Designing a helical binder for a basic face of a PLD phosphodiesterase domain

A surface crowded with arginine and lysine poses a chemical problem: a binder must accommodate the charges, which water already solvates well, while covering the nonpolar patches between them. The target here, a PLD phosphodiesterase domain-containing protein from candidate phyla bacteria, presented such a surface to a 90-residue minibinder. All complexes were modeled, and all binding outcomes were predictions rather than measurements.

Target sequence: MFKRLFLSKSVAPELLQSALHTEGTFYNSFVRDLRHAKREVIIESPFIACKRTESLLPAFRRLARRGVSIRINTRNPRHHERELQIQAWQSVKKLREAGVKVKFYNDMRHRKLAIIDRSILWEGSLNILSQSYSKEVMRRTNSPVLANQMLRFTGISRWL

Starting binder: GDRDRDRDRRRREEVADLEEQIRDNIEELALLKELLAEVQAEKKAVKDGGSKKGKKLKKQEKQLEEIIAENIESIPNLIERLAEVKALLQ

Here is the predicted structure of the unmutated complex.
Amino acid sequence: MFKRLFLSKSVAPELLQSALHTEGTFYNSFVRDLRHAKREVIIESPFIACKRTESLLPAFRRLARRGVSIRINTRNPRHHERELQIQAWQSVKKLREAGVKVKFYNDMRHRKLAIIDRSILWEGSLNILSQSYSKEVMRRTNSPVLANQMLRFTGISRWL
Amino acid sequence: GDRDRDRDRRRREEVADLEEQIRDNIEELALLKELLAEVQAEKKAVKDGGSKKGKKLKKQEKQLEEIIAENIESIPNLIERLAEVKALLQ
């Protein structure tokens, strides 16, 4: 409960609850969020690579066994160099075997997003499904309002 | 509410989803076959198949053949499921 004021009102709680993460802290927090997902995980990553995918597969398998919907939007591998194309196809094969739906897009999308249960929004610079050796930032916001705002803004299909 | 209307809506959504999966699978298969053809052409052009380049191309070929086989195997299953769901709507 906030300290009493003459006219009590909510402070913008979404901004107070958001947190920043680096490339070194993101995946532990992200996996924790995945473990608690109840209905739906949506991820957008422009690239998919084998090593990062393999590290996330145990979490995805657990979610799929519990009936949680997992959807990944990514650029069509045809737009990558050959070695990266093959890595992407191999990773997509493993993701689909784990029960993840993967959709390819031919546009120039480059967003890095994850939306969990239409309530937790991850956004930033880090390619969620590939390796990064650079300095990155990701913001975690626990807000159904902001998560749904992002879904509407991007036009990413919602699952109900 | 009308449970029959809700059930039919979910089935129509499943039909649309299955039709999209089939189209995507066919498109992806075409892309995979193009990539395999490129790898096979380069493999034939390599002077020494036992070289590092030749061995890499053989590995890539095998990887793509495996992915293609799984992709082909999934198409009849999707078509069968689509027919089942369509039958439930009639």
């Amino acid at each position: 409960m906030f300290k009493r004021l003459f006219l009590s009102k909510s402070v913008a709680p979404e901004l107070l609850q958001s947190a920043l993460h680096t490339e070194g802290t993101f995946y532990n927090s992200f996996v924790r969020d995945l473990r608690h997902a109840k209905r739906e995980v949506i991820i957008e990553s422009p690239f998919i690579a084998c090593k990062r995918t393999e590290s996330l597969l145990p979490a995805f398998r657990r979610l799929a066994r519990r009936g949680v919907s997992i959807r990944i939007n990514t650029r069509n591998p045809r737009h990558h160099e050959r070695e990266l194309q093959i890595q992407a196809w191999q990773s997509v094969k493993k993701l689909r075997e784990a029960g993840v739906k993967v959709k390819f897009y031919n546009d120039m999308r480059h967003r890095k997003l994850a939306i969990i249960d239409r309530s937790i929004l991850w956004e930033g610079s880090l390619n969620i499904l590939s390796q990064s050796y650079s300095k990155e930032v990701m913001r975690r916001t626990n807000s159904p309002v902001l998560a749904n705002q992002m879904l509407r803004f991007t036009g990413i299909s919602r699952w109900l | 509410g009308d449970r029959d209307r809700d059930r039919d809506r979910r089935r129509r959504e499943e039909v649309a989803d299955l039709e999209e999966q089939i189209r995507d699978n066919i498109e992806e298969l075409a892309l995979l076959k193009e990539l395999l053809a490129e790898v096979q052409a380069e493999k034939k052009a390599v002077k020494d198949g036992g070289s590092k380049k030749g061995k890499k191309l053989k590995k890539q070929e095998k990887q793509l053949e495996e992915i293609i086989a799984e992709n082909i195997e999934s198409i009849p299953n999707l078509i069968e499921r689509l027919a089942e769901v369509k039958a439930l709507l009639q």

In the starting model, the binder's first helix set D17, E20, D24, E28, E38 and E42 against the target's K101, K103, R96 and R82. The binder's L32, along with L64 and I67 on its second helix, covered the target's W89 and I86. Each variant was made by mutating the incumbent, the best binder so far, and was compared with it.

N25R ranked better and became the incumbent. The binder's asparagine had made no lasting contact, whereas the arginine lay against the target's R96. Like charges usually repel, but flat guanidinium groups can stack, and the added contact may have outweighed the repulsion.

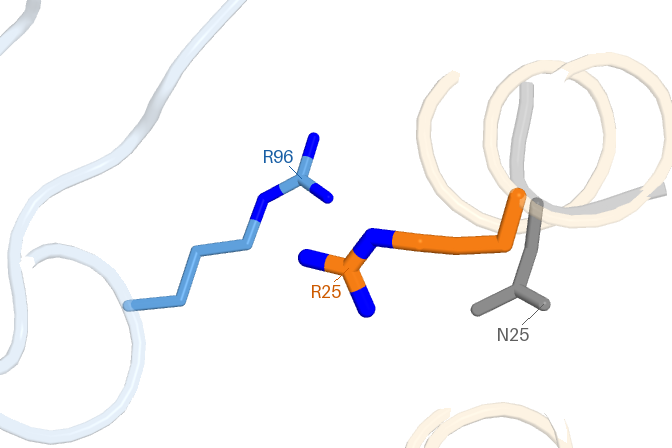
N25R beside the target's R96, with the old side chain gray, the new one orange and target residues blue. Dashes in these pictures mark polar contacts in a single prediction; the text counts only contacts that most of the models share.

R25H came out behind in the prediction, so arginine stayed. Histidine only grazed the target's R96, which suggested that the shorter side chain could not reproduce arginine's close fit.

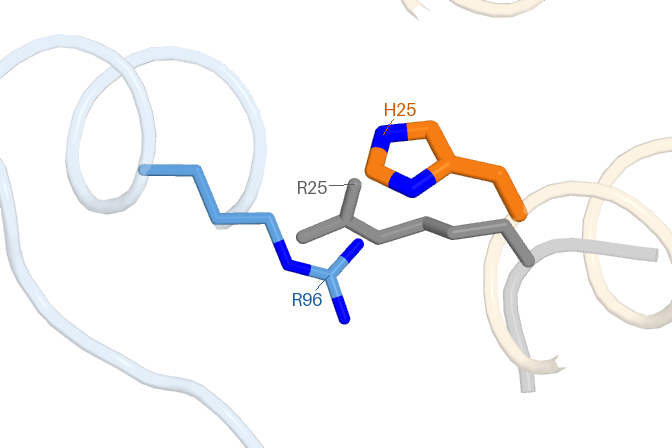
R25H with the target's R96.

E13Y with N71Q was computed to be favorable, and both were carried forward. On the first helix, Y13 rested on the target's W159, where glutamate had only brushed L160. On the second, Q71 came just within reach of the target's R96. Aromatic contact was a plausible benefit, but neither mutation was tested alone.

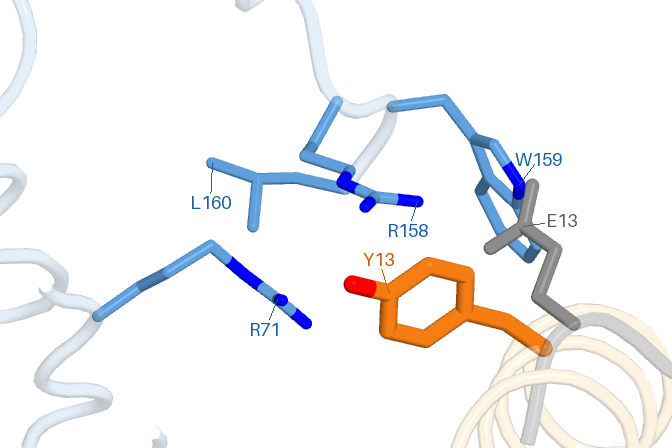
E13Y among the target's R71, R158, W159 and L160.

The combination of R25A, L31F, E42F and Q71E was strongly disfavored by the calculation. The binder's F31 sat more fully against the target's N76 and R78, but A25 lost R96, and F42 replaced a salt bridge to R82 with simple packing. The binder's Y13 also left W159, and its E20 left R158. These losses probably outweighed the added aromatic surface, though no single cause was isolated.

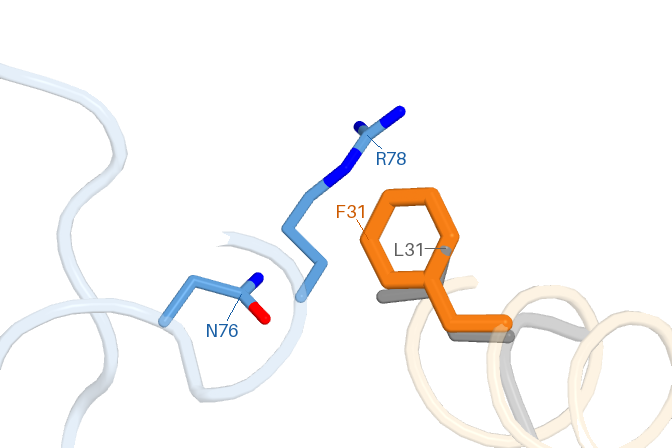
L31F with the target's N76 and R78.

A16V left the predicted ranking about level and was not kept. Neither alanine nor valine at this first-helix position made steady contact with the target. The salt bridge from the binder's E20 to the target's R158 disappeared without evident cost.

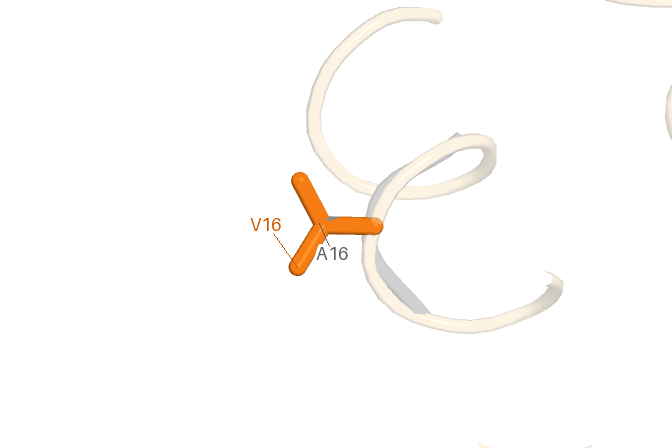
A16V, with no target residue close enough to be drawn.

L31E was likewise computed to be neutral, and the incumbent stood. Leucine had only skimmed the target's N76 and R78, while glutamate formed a hydrogen bond to the first and a salt bridge to the second. The cost of stripping water from a carboxylate may have offset these bonds, and the binder's E20 again lost R158.

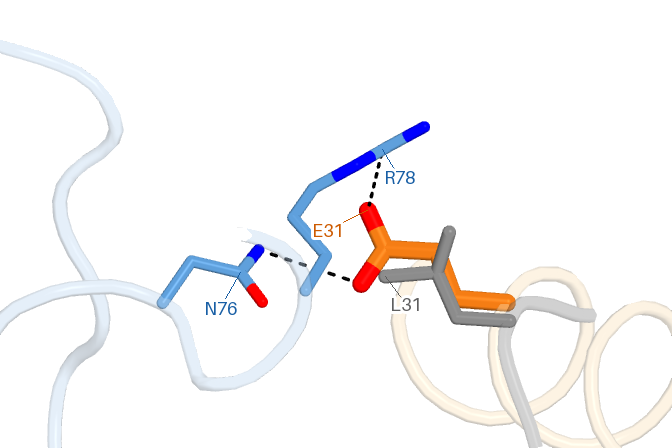
L31E with the target's N76 and R78.

R9Q together with E28Q was expected to hurt and was dropped. Binder position 9 had no stable contact in either form. Q28 still lay against the target's W89 and F104, but its link to R96 changed from a salt bridge to a hydrogen bond. The binder's Q71 also bonded to R96, while its E20 lost R158. The missing charge at 28 was the likeliest explanation.

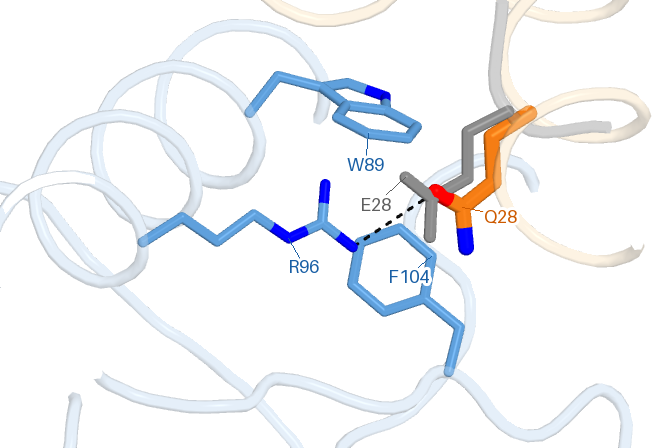
E28Q among the target's W89, R96 and F104.

Y13E, A16V, L31E and E70A together came out ahead in the prediction, giving a new incumbent. The restored E13 and the new V16 both met the target's W159, so that contact did not require tyrosine. The binder's E31 engaged N76 and R78. On the second helix, A70 kept contact with the target's K93 while removing a negative charge near the target's E97. Since A16V and L31E had each been neutral alone, the gain might have come from that relief, from Y13E or from the combination.

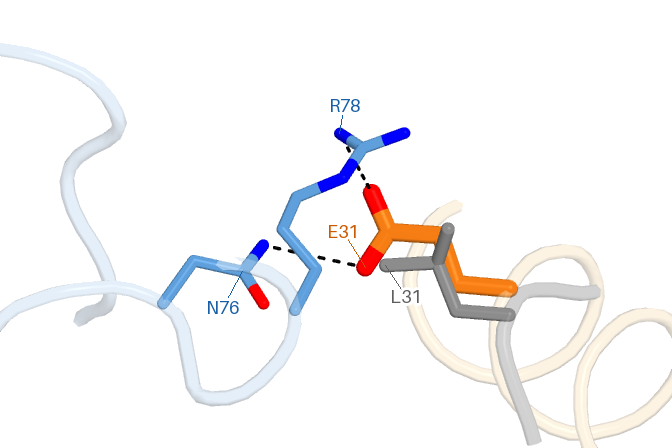
L31E beside the target's N76 and R78.

L32M with Q60D ranked worse. The binder's M32 covered the target's W89 as leucine had, while the shorter D60 on the second helix kept I86 but lost R82. Farther away, the binder's contacts with W159 and R158 vanished. An extra acid thus did not guarantee a salt bridge, although the contacts did not reveal which mutation was responsible.

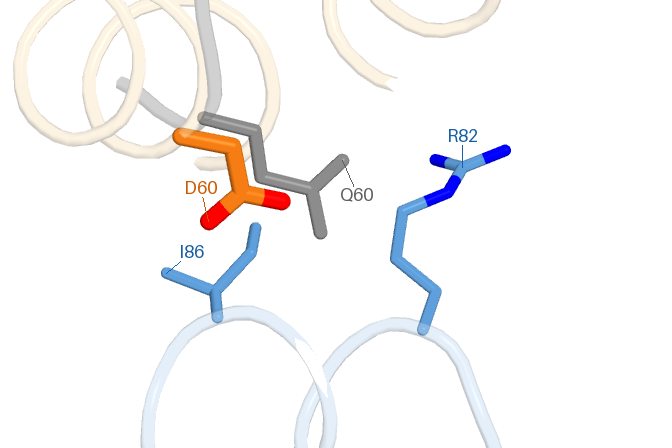
Q60D with the target's R82 and I86.

The calculation disfavored the set E13R, E28A, E38Q and E42D. The binder's A28 retained the target's W89 but gave up F104 and the salt bridge to R96. D42 still paired with the target's R82, whereas Q38 hardly reached it. The binder's R13 and V16 made no steady contact with W159, and bridges to the target's R71 and R158 were lost. Removing so much negative charge opposite a basic surface was a reasonable explanation.

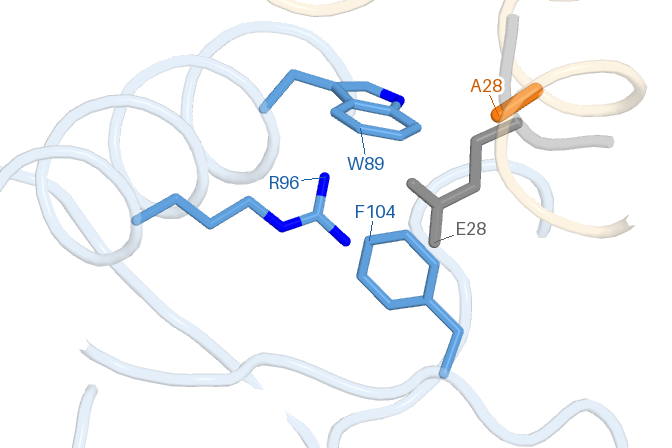
E28A with the target's W89, R96 and F104.

Q60A made little difference to the prediction and was not adopted. Alanine gave up the target's R82 and kept only faint contact with I86, while the binder's Q63 picked up Q90. The glutamine at 60 therefore seemed dispensable.

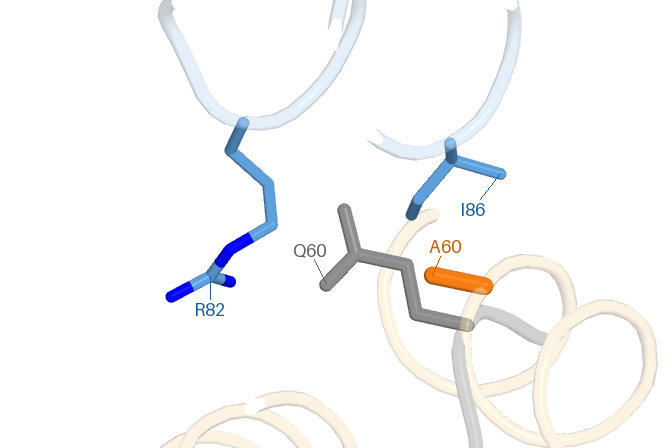
Q60A with the target's R82 and I86.

Q21D, R25Y, E28M and E31L were jointly computed to be unfavorable. The binder's D21 gained a salt bridge to the target's K101, and Y25 lay against R96 and hydrogen-bonded to it. However, M28 and L31 kept their packing while losing salt bridges to the target's R96 and R78, and the binder's D17 lost its bridge to the target's R71. Because leucine and glutamate had earlier tied at 31, positions 28 and 25 were the stronger suspects.

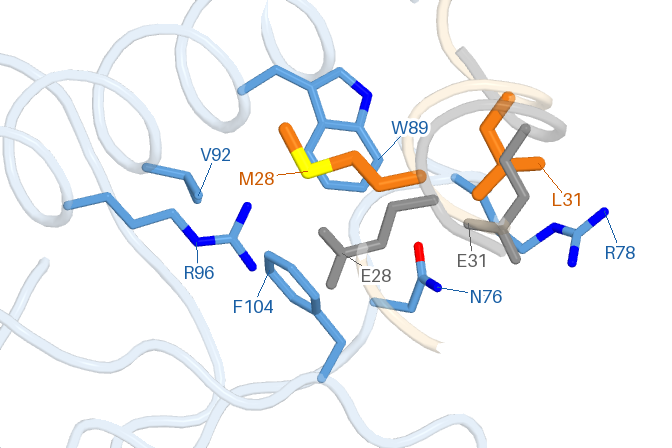
E28M and E31L among the target's N76, R78, W89, V92, R96 and F104.

D17E, E20T, R25L and E28K fell far behind in the prediction. The binder adopted a different pose, losing the salt bridges from positions 17, 20 and 28 and the contact from 25. Its T20 now met the target's M108, and its K28 lay by the target's F47, R75 and the backbone of H79. Reversing the charge that had faced R96, while removing the acid at 20, plausibly undermined the original arrangement.

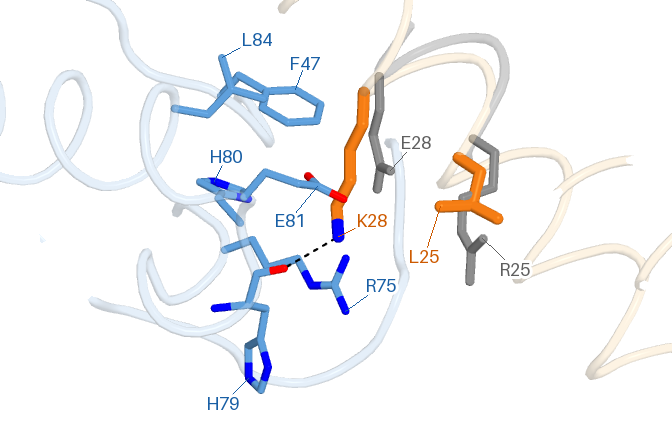
E28K and R25L with the target's F47, R75, H79, H80, E81 and L84, the old binder laid onto the new pose.

E20Y, R25M, Q63Y and I67W were expected to hurt a great deal. On the second helix, W67 spread over the target's W89, V92 and K93, and Y63 moved from I86 to Q90. On the first, Y20 traded salt bridges with the target's K103 and R158 for contact with L160, and M25 failed to hold R96. The binder also lost its contacts with the target's W159 and R71. Larger rings apparently could not compensate, and may themselves have disturbed the fit.

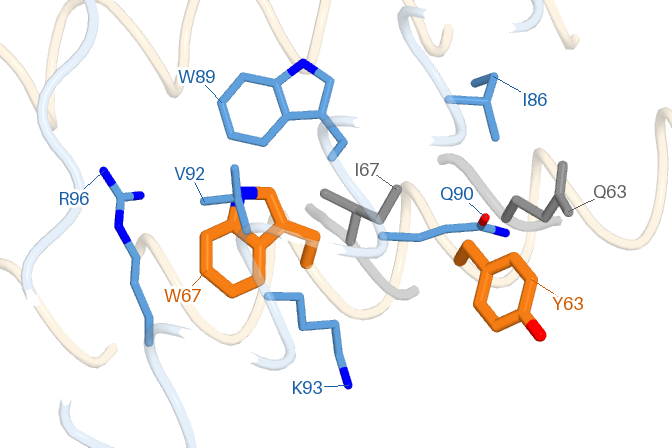
I67W and Q63Y among the target's I86, W89, Q90, V92, K93 and R96.

With V39M the ranking was essentially unchanged, and valine stayed. Methionine rested against the target's R82 as valine had, while the binder's neighboring E38 lost its salt bridge to that arginine. Either nonpolar side chain seemed adequate there.

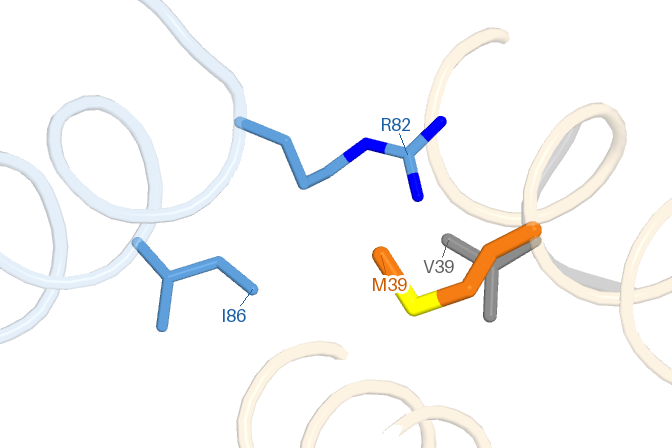
V39M with the target's R82 and I86.

E31Q was neither favored nor disfavored by the calculation, so glutamate remained. Glutamine hydrogen-bonded to the target's N76 and R78, suggesting again that charge was optional at this position. The binder's E13 and V16 also slipped off W159 with no clear penalty.

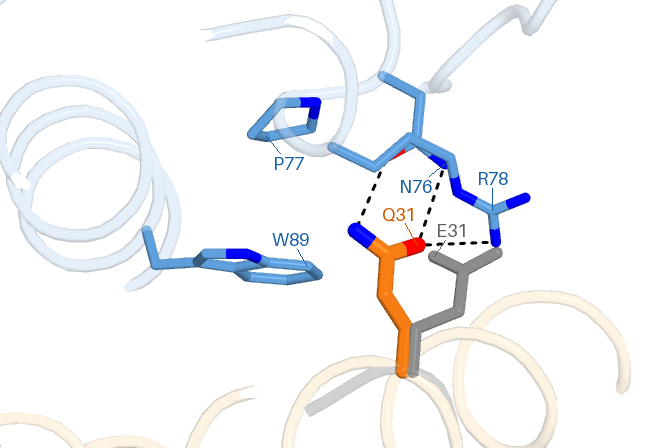
E31Q among the target's N76, P77, R78 and W89.

L64V ranked about the same as the incumbent and was not kept. The smaller branched side chain on the second helix still reached the target's I86, which probably explained the tolerance.

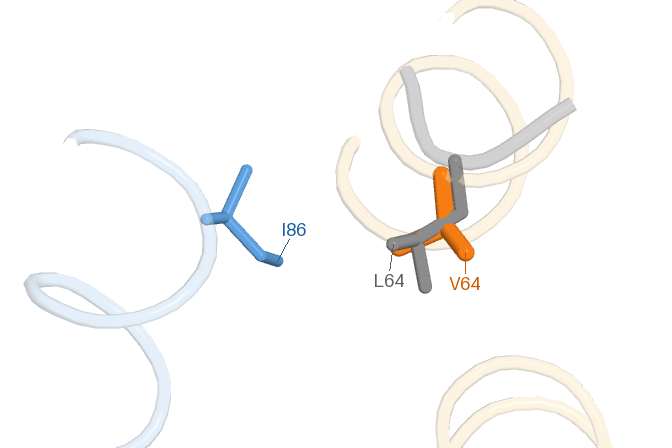
L64V with the target's I86.

The best design overall was the one produced by Y13E, A16V, L31E and E70A. It differed from the start by A16V, N25R, L31E, E70A and N71Q, ranked far better, and had a confidently predicted interface.

Final binder: GDRDRDRDRRRREEVVDLEEQIRDRIEELAELKELLAEVQAEKKAVKDGGSKKGKKLKKQEKQLEEIIAAQIESIPNLIERLAEVKALLQ

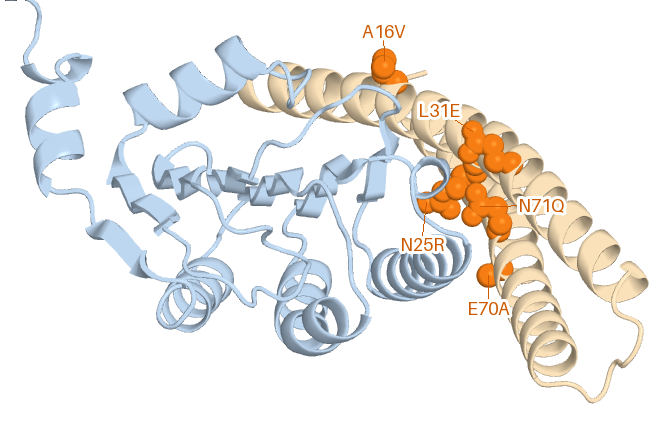
The final complex, with the target pale blue, the binder pale orange and the side chains that differ from the start as orange spheres.

The predictions favored a binder with an acidic first helix: D17 facing the target's R71 and K101, E20 and D24 facing K103, and E38 and E42 facing R82. Glutamate at 28 appeared especially suitable, lying against the target's W89 and F104 while pairing with R96. Every variant that replaced it ranked worse, although each carried other mutations. Arginine at 25 was the one gain isolated by a single mutation, despite its like charge with R96.

Around the target's W89 and I86, the favored design used aliphatic side chains at binder positions 32, 64 and 67, and it kept a small, uncharged residue at 70 near the target's E97. Positions 31, 39, 60 and 64 tolerated the single mutations tried. The predictions argued against shortening R25, removing or reversing the charge at 28, and combinations that traded the first helix's salt bridges for bulky aromatic contacts.